# Side-chain replacements in a minibinder against archease

The target was archease from the TACK group of archaea. Its binding site was a helical face bearing aliphatic, aromatic and acidic side chains, bordered by strand and loop residues.

Target sequence: MKRFEFLEHTSDAYVAAYGRTLEEAFENAALAMFEVMTDTSKVEPRERFEVSATGFDLYSLLYNWLEELLIIYYVNNVLLSRFKVREIAREGEEYHIAGEAYGEPFDPSRHEQRVEVKAVTYSLMEIKEKDGEYEVRVVFDI

Starting minibinder, 65 residues: QPISRDHAEKLASIVRQFARRNGIDPDDVPLGTFPPEMGFSERLAEAIDRLIVEHREEILALARQ

All structures and binding effects described here were computed, and none was measured in a laboratory.

Binder helix 1 lay against target Y73, Y74, N76, N77 and P108. Helix 2 and the following loop reached target K118, while helix 3 covered target E67, E68, L70, I71, Y74 and V75. Each mutant was built from and compared with the parent sequence, meaning the best design up to that point. Replacements always refer to the binder.

## K10M+Q17L+F40V

For K10M+Q17L+F40V, the predicted result was a large loss of binding relative to the parent sequence. Binder K10 had hydrogen-bonded to target Y73 and N77, F40 had packed against target Y74 and K118, and Q17 had only grazed K118. The mutant could not be placed reliably. Losing the lysine's amino group or the aromatic ring may have been responsible, and the parent sequence was kept.

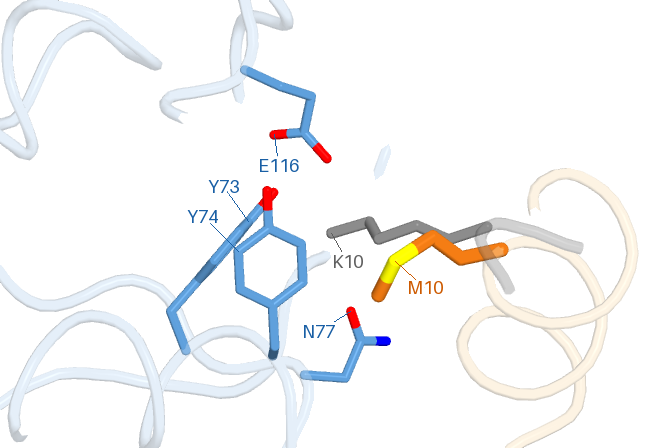
K10M near target Y73, Y74, N77 and E116, with the old side chain gray, the new one orange and target residues blue. Only one of the repeated predictions is pictured each time, with dashes for its possible hydrogen bonds; the discussion ignores those that don't recur across predictions.

## G39W+F40W+R43Y

With G39W+F40W+R43Y, affinity was predicted to fall sharply, and no dependable binding arrangement emerged. Tryptophans added bulk where binder G39 had brushed target K118 and A119 and F40 had met target Y74. Tyrosine also removed the charge behind the salt bridges from binder R43 to target E67 and E68. Either crowding or charge loss could explain the rejection.

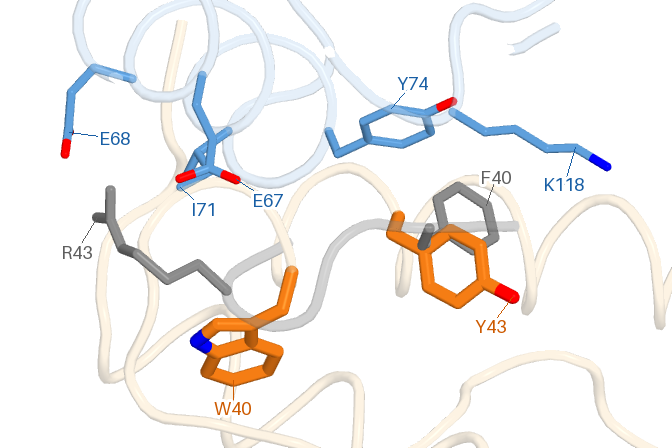
F40W and R43Y, overlaid on the earlier pose, with target E67, E68, I71, Y74 and K118.

## H7E+L44I+A47L

H7E+L44I+A47L greatly reduced modelled target engagement and was discarded. Binder H7 had hydrogen-bonded to the backbone of target Y74, L44 had rested on target L70, I71 and Y74, and A47 had skimmed target I71 and V75. Glutamate normally cannot donate a hydrogen bond as histidine does, but the mutant's position was too uncertain to single out a cause.

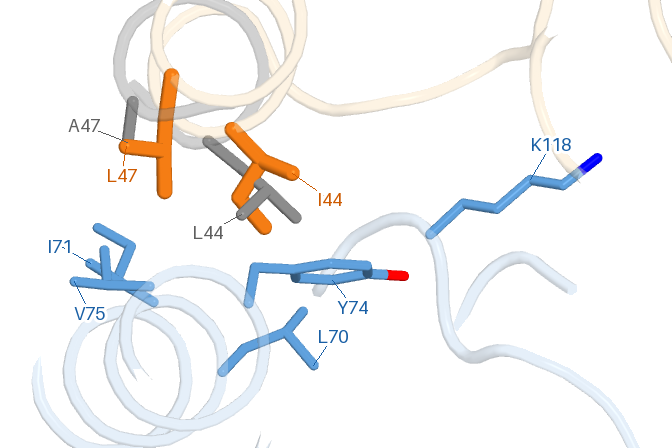
L44I and A47L beside target L70, I71, Y74, V75 and K118.

## L44S

Between L44S and the parent sequence, the predicted binding advantage went to the parent, which stayed. Leucine had packed against target L70, I71 and Y74, whereas serine hardly reached them. A small polar side chain probably left this hydrophobic patch poorly covered.

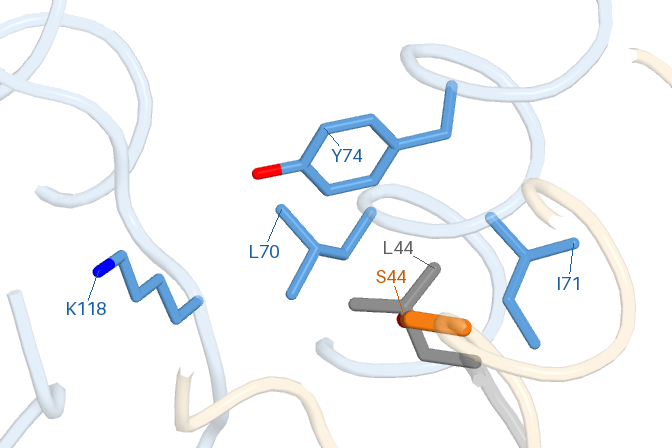
L44S with target L70, I71, Y74 and K118.

## K10Y+M38D+L51I

The computed result for K10Y+M38D+L51I was a loss of binding, so it was set aside. Binder Y10 packed against target Y74 but gave up the lysine's hydrogen bonds to target Y73 and N77. Binder D38 lost the backbone hydrogen bond to target K118, and H7 lost its bond to the Y74 backbone, though I51 still covered target V75. The new packing apparently did not repay these polar losses.

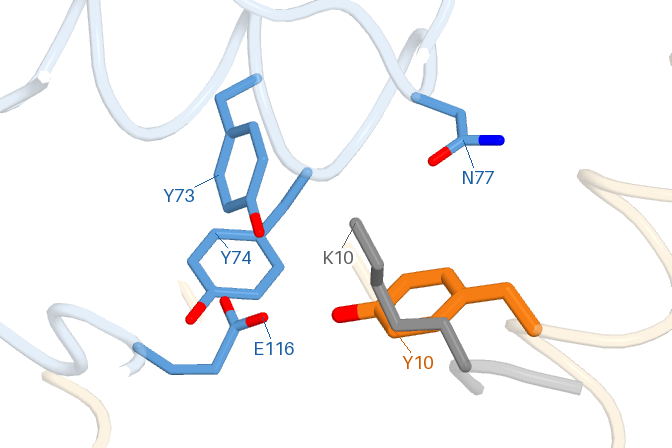
K10Y among target Y73, Y74, N77 and E116.

## H7E+Q17R+P35G

Given H7E+Q17R+P35G, affinity was expected to decrease, and the parent sequence was retained. The binder shifted: R17 hydrogen-bonded to target Y73 and N77, packed against target F106 and formed a salt bridge with target E116. Binder K10 moved over to target N76, and S13 bonded to N77. However, binder E7 held no lasting contact, D6 left target P108, and position 35 stayed off the interface. Attractive new contacts thus came at the expense of established ones.

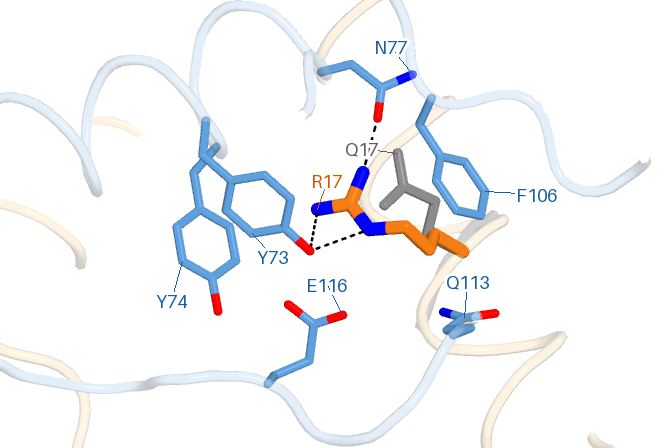
Q17R, with the old binder overlaid on the new pose, near target Y73, N77, F106 and E116.

## H7Y+I14L+S41A

Predicted engagement was much reduced by H7Y+I14L+S41A, which lacked a reliable pose and was dropped. Tyrosine put a larger ring where binder H7 had fitted against target Y74, N76 and N77. Alanine removed the hydroxyl of binder S41, a hydrogen-bond partner of target E67, while I14 had made no persistent contact. The individual effects remained unresolved.

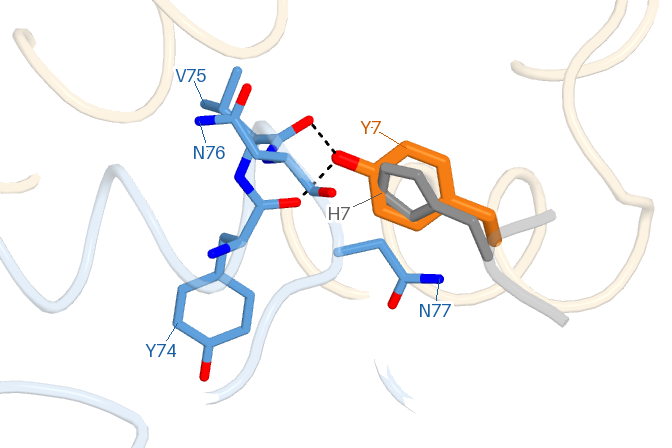
H7Y beside target Y74, V75, N76 and N77.

## L44V

Against the parent sequence, L44V had the advantage in predicted binding and became the new parent. Valine kept the packing on target L70 and Y74 but not I71, and binder S41 gained packing against target A119. A shorter side chain that was still hydrophobic may have let the neighboring loop settle against the target strand.

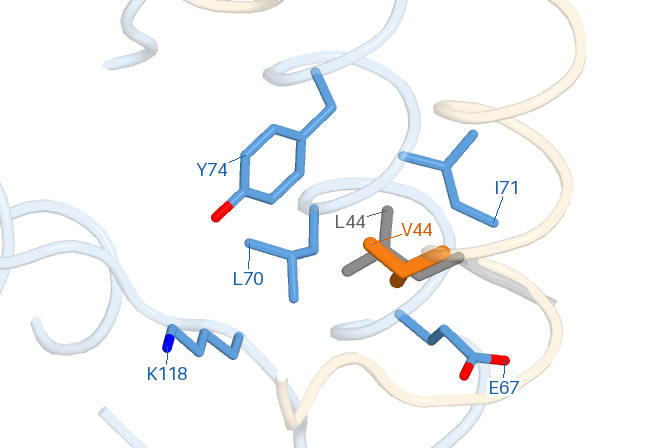
L44V with target E67, L70, I71, Y74 and K118.

## L51N

For L51N, the modelled result was a loss of binding, and leucine was kept. Asparagine traded packing against target V75 for hydrogen bonds to the backbone of target Y74 and V75. Polar groups must shed water to form such bonds, which may have made them worth less than the hydrophobic contact.

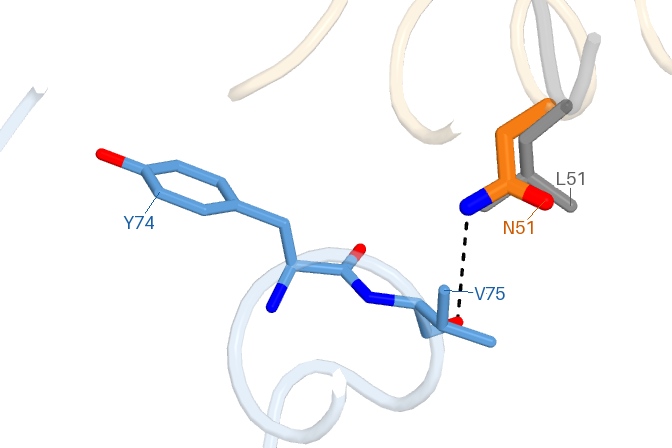
L51N next to target Y74 and V75.

## H7Q+M38W+I48Q

With H7Q+M38W+I48Q, affinity was predicted to drop steeply, leaving the parent sequence in place. Binder Q7 bonded to the backbone of target V75 instead of Y74, and W38 lost the backbone bond to target K118. Binder Q48 still lay against target Y74, but L51 came away from V75. These scattered losses suggested a looser fit overall.

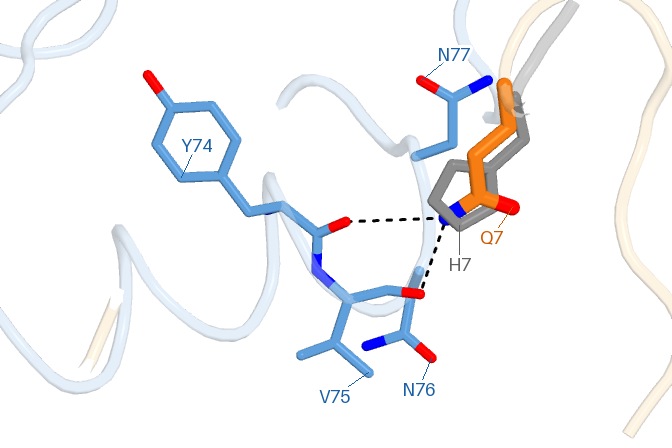
H7Q in the triple mutant, with target Y74, V75, N76 and N77.

## V44M

V44M greatly reduced computed engagement and was rejected. Methionine packed against target L70 and Y74 and regained I71. Yet binder M38 and S41 lost their backbone hydrogen bonds to target K118, and S41 left target A119. The longer side chain probably propped the loop away from the strand. Together with serine and leucine, it pointed to a preference for a compact hydrophobic residue.

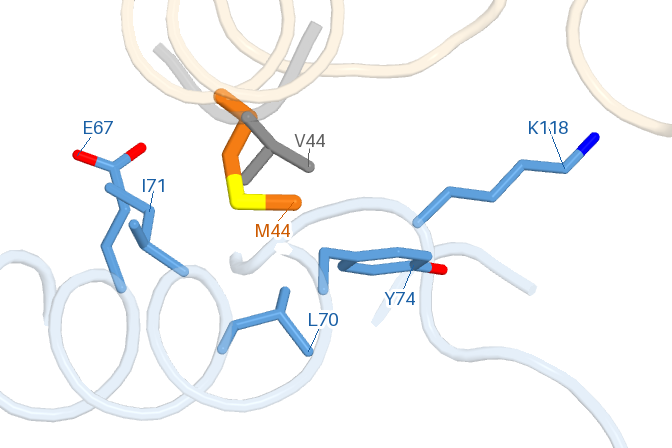
V44M among target E67, L70, I71, Y74 and K118.

## D6V+F18Y+S41G

Between D6V+F18Y+S41G and the parent sequence, predicted binding strongly favored the parent, which was kept. The mutant had no trustworthy pose. Binder D6 had touched target P108, F18 had made no stable contact, and S41 had engaged target E67, K118 and A119. Glycine removes the hydroxyl and loosens the backbone, a plausible cause that was not isolated.

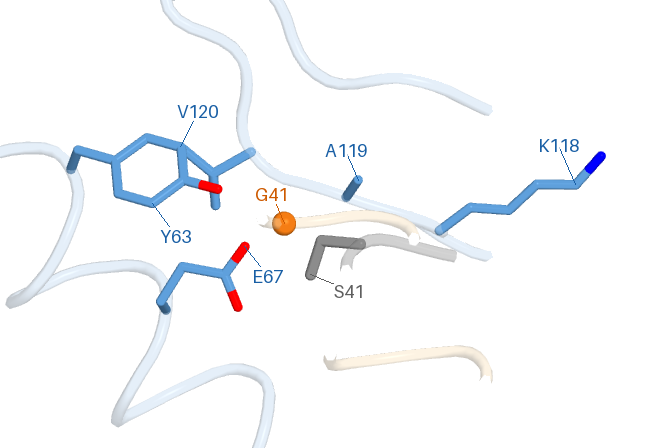
S41G with target Y63, E67, K118, A119 and V120.

## H7Q

For H7Q alone, the predicted result was a loss of binding, so histidine stayed. Glutamine again bonded to the backbone of target V75 rather than Y74, keeping its packing on target N77 but not N76. Binder S41 also lost contact with target A119. The flat, rigid histidine ring seemed to fit this corner better than a flexible amide.

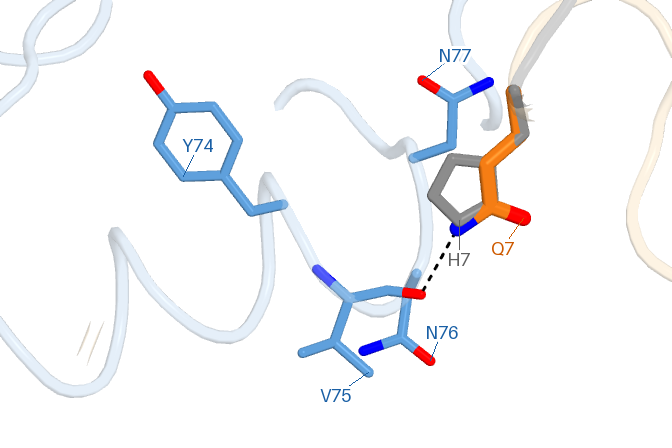
The single replacement H7Q beside target Y74, V75, N76 and N77.

## H7Q+V44I+I48L

Given H7Q+V44I+I48L, affinity was expected to decrease, and the mutant was not adopted. Binder Q7 now bonded to the backbones of both target Y74 and V75, though it still missed N76. Binder I44 and L48 kept their predecessors' packing partners. Since H7Q was unfavorable alone, it could account for the decline, leaving the aliphatic replacements unresolved.

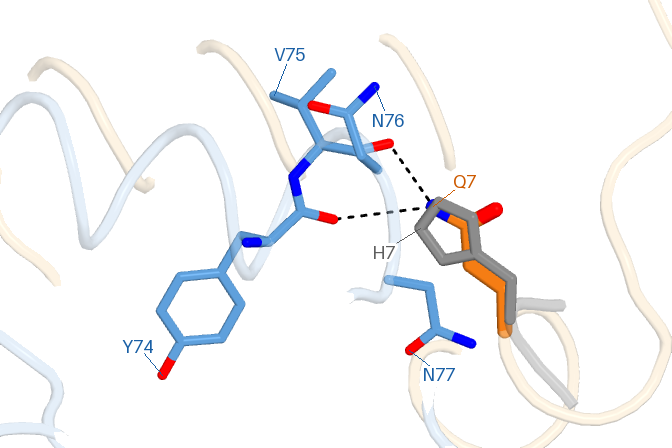
H7Q, from the mutant also carrying V44I+I48L, with target Y74, V75, N76 and N77.

## D6E+I14F+D25R

D6E+I14F+D25R improved predicted engagement and became the parent sequence. Binder F14 packed against target Y74, where isoleucine had made no sustained contact. Binder E6 kept the contact with target P108, and position 25 remained off the interface. The added aromatic packing was the most visible explanation, but none of these replacements was tested alone.

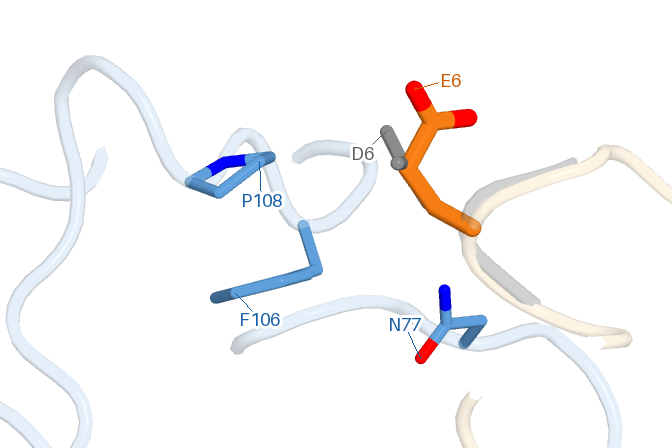
D6E near target N77, F106 and P108.

## F34G

Against F34G, the parent sequence held a large advantage in computed binding and was retained. Binder F34 had made no consistent target contact, yet the mutant could not be positioned with confidence. Interface contacts did not explain this. The ring may have supported the binder's own fold, or glycine may have destabilized helix 2.

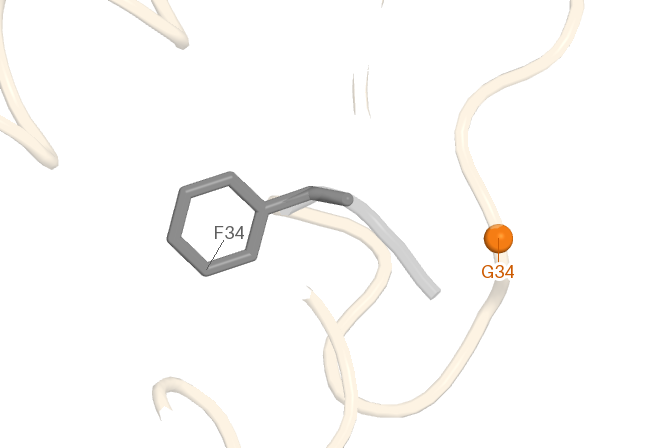
F34G overlaid on the earlier pose, with no target residue close enough to draw.

## E6T+R43Y+I48M

The predicted result for E6T+R43Y+I48M was a large loss of binding, and it was discarded. Binder T6 kept target P108 and added a hydrogen bond to target N77, M48 stayed on target Y74, and F14 reached target E116. Binder Y43, however, only grazed target E67 and I71 and lacked the salt bridges to E67 and E68. Losing a positive charge opposite those glutamates was the likeliest cause, though not isolated.

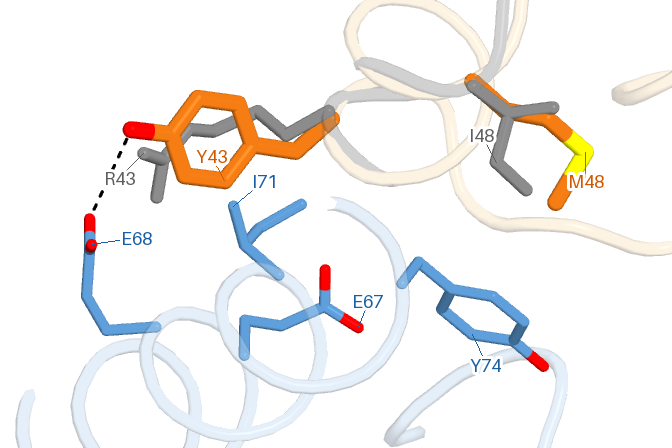
R43Y and I48M with target E67, E68, I71 and Y74.

## P36I

With P36I, affinity was predicted to increase, and this mutant became the parent sequence. Neither residue made lasting target contact, but binder F14 gained packing against target E116. The effect was presumably indirect: removing proline's backbone constraint in helix 2 may have adjusted how the binder sat.

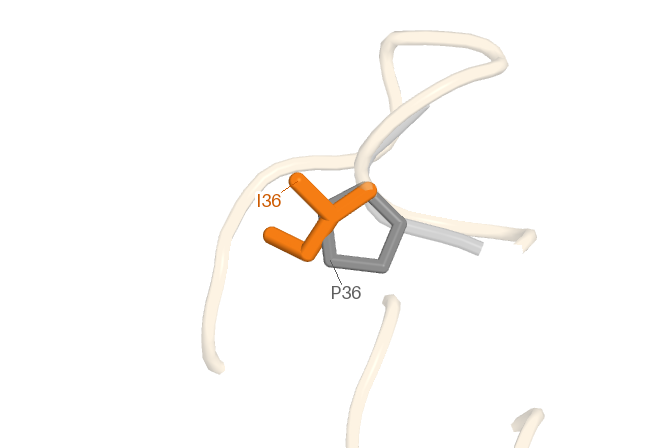
P36I, with no target residue near enough to be shown.

## S41L

S41L greatly reduced modelled engagement and was not kept. Serine had hydrogen-bonded to target E67, paired backbone to backbone with target K118 and packed against target A119. With leucine, no credible pose was found. The bulkier side chain, lacking a hydroxyl, probably did not fit this close polar junction.

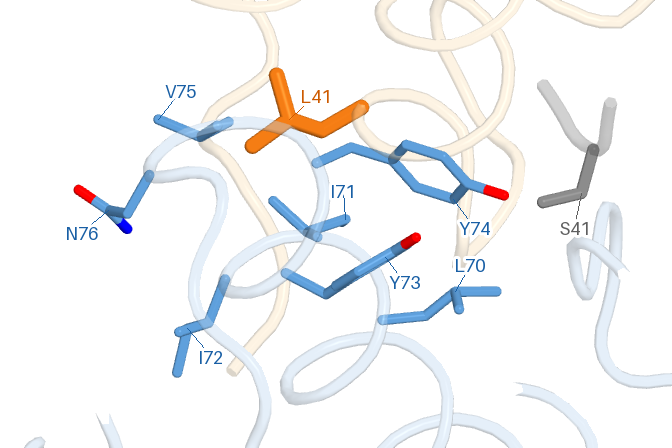
S41L overlaid on the earlier pose, with target L70 through N76.

## The final design

The best design carried D6E+I14F+D25R+P36I+L44V. Its predicted binding was far better than that of the starting minibinder, and its interface was modelled with confidence.

Final sequence: QPISREHAEKLASFVRQFARRNGIRPDDVPLGTFPIEMGFSERVAEAIDRLIVEHREEILALARQ

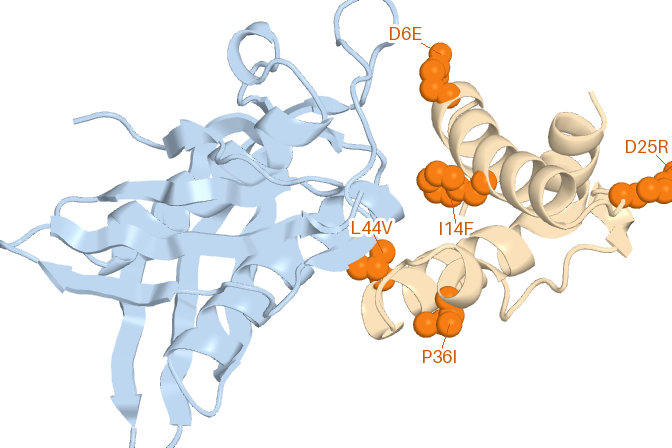
The whole final complex, with the target pale blue, the binder pale orange and side chains that differ from the start as orange spheres.

## What this target wants from a binder

The predictions favored nonpolar packing around target Y74, supplied by binder F14, F40, V44 and I48, with L51 covering neighboring V75. Size mattered at position 44, where valine outperformed the longer leucine and methionine as well as polar serine. At position 51, leucine's packing was preferred to asparagine's hydrogen bonds.

Around this patch, the models favored specific polar partners. Binder H7 bonded to the backbone of target Y74, K10 to target Y73 and N77, and R43 paired with target E67 and E68. Small, hydroxyl-bearing S41 met target E67 and, with M38, held target K118 through backbone hydrogen bonds. Single replacements supported H7 and S41, whereas the evidence for K10 and R43 came only from combined mutants. Binder R21 remained near the like charge of target K118, a possible repulsion that went untested.

The predictions argued against bulk at positions 41 and 44, and against new contacts won at the cost of existing ones. They also favored phenylalanine over glycine at position 34 and isoleucine over proline at position 36, so even residues away from the interface deserved attention.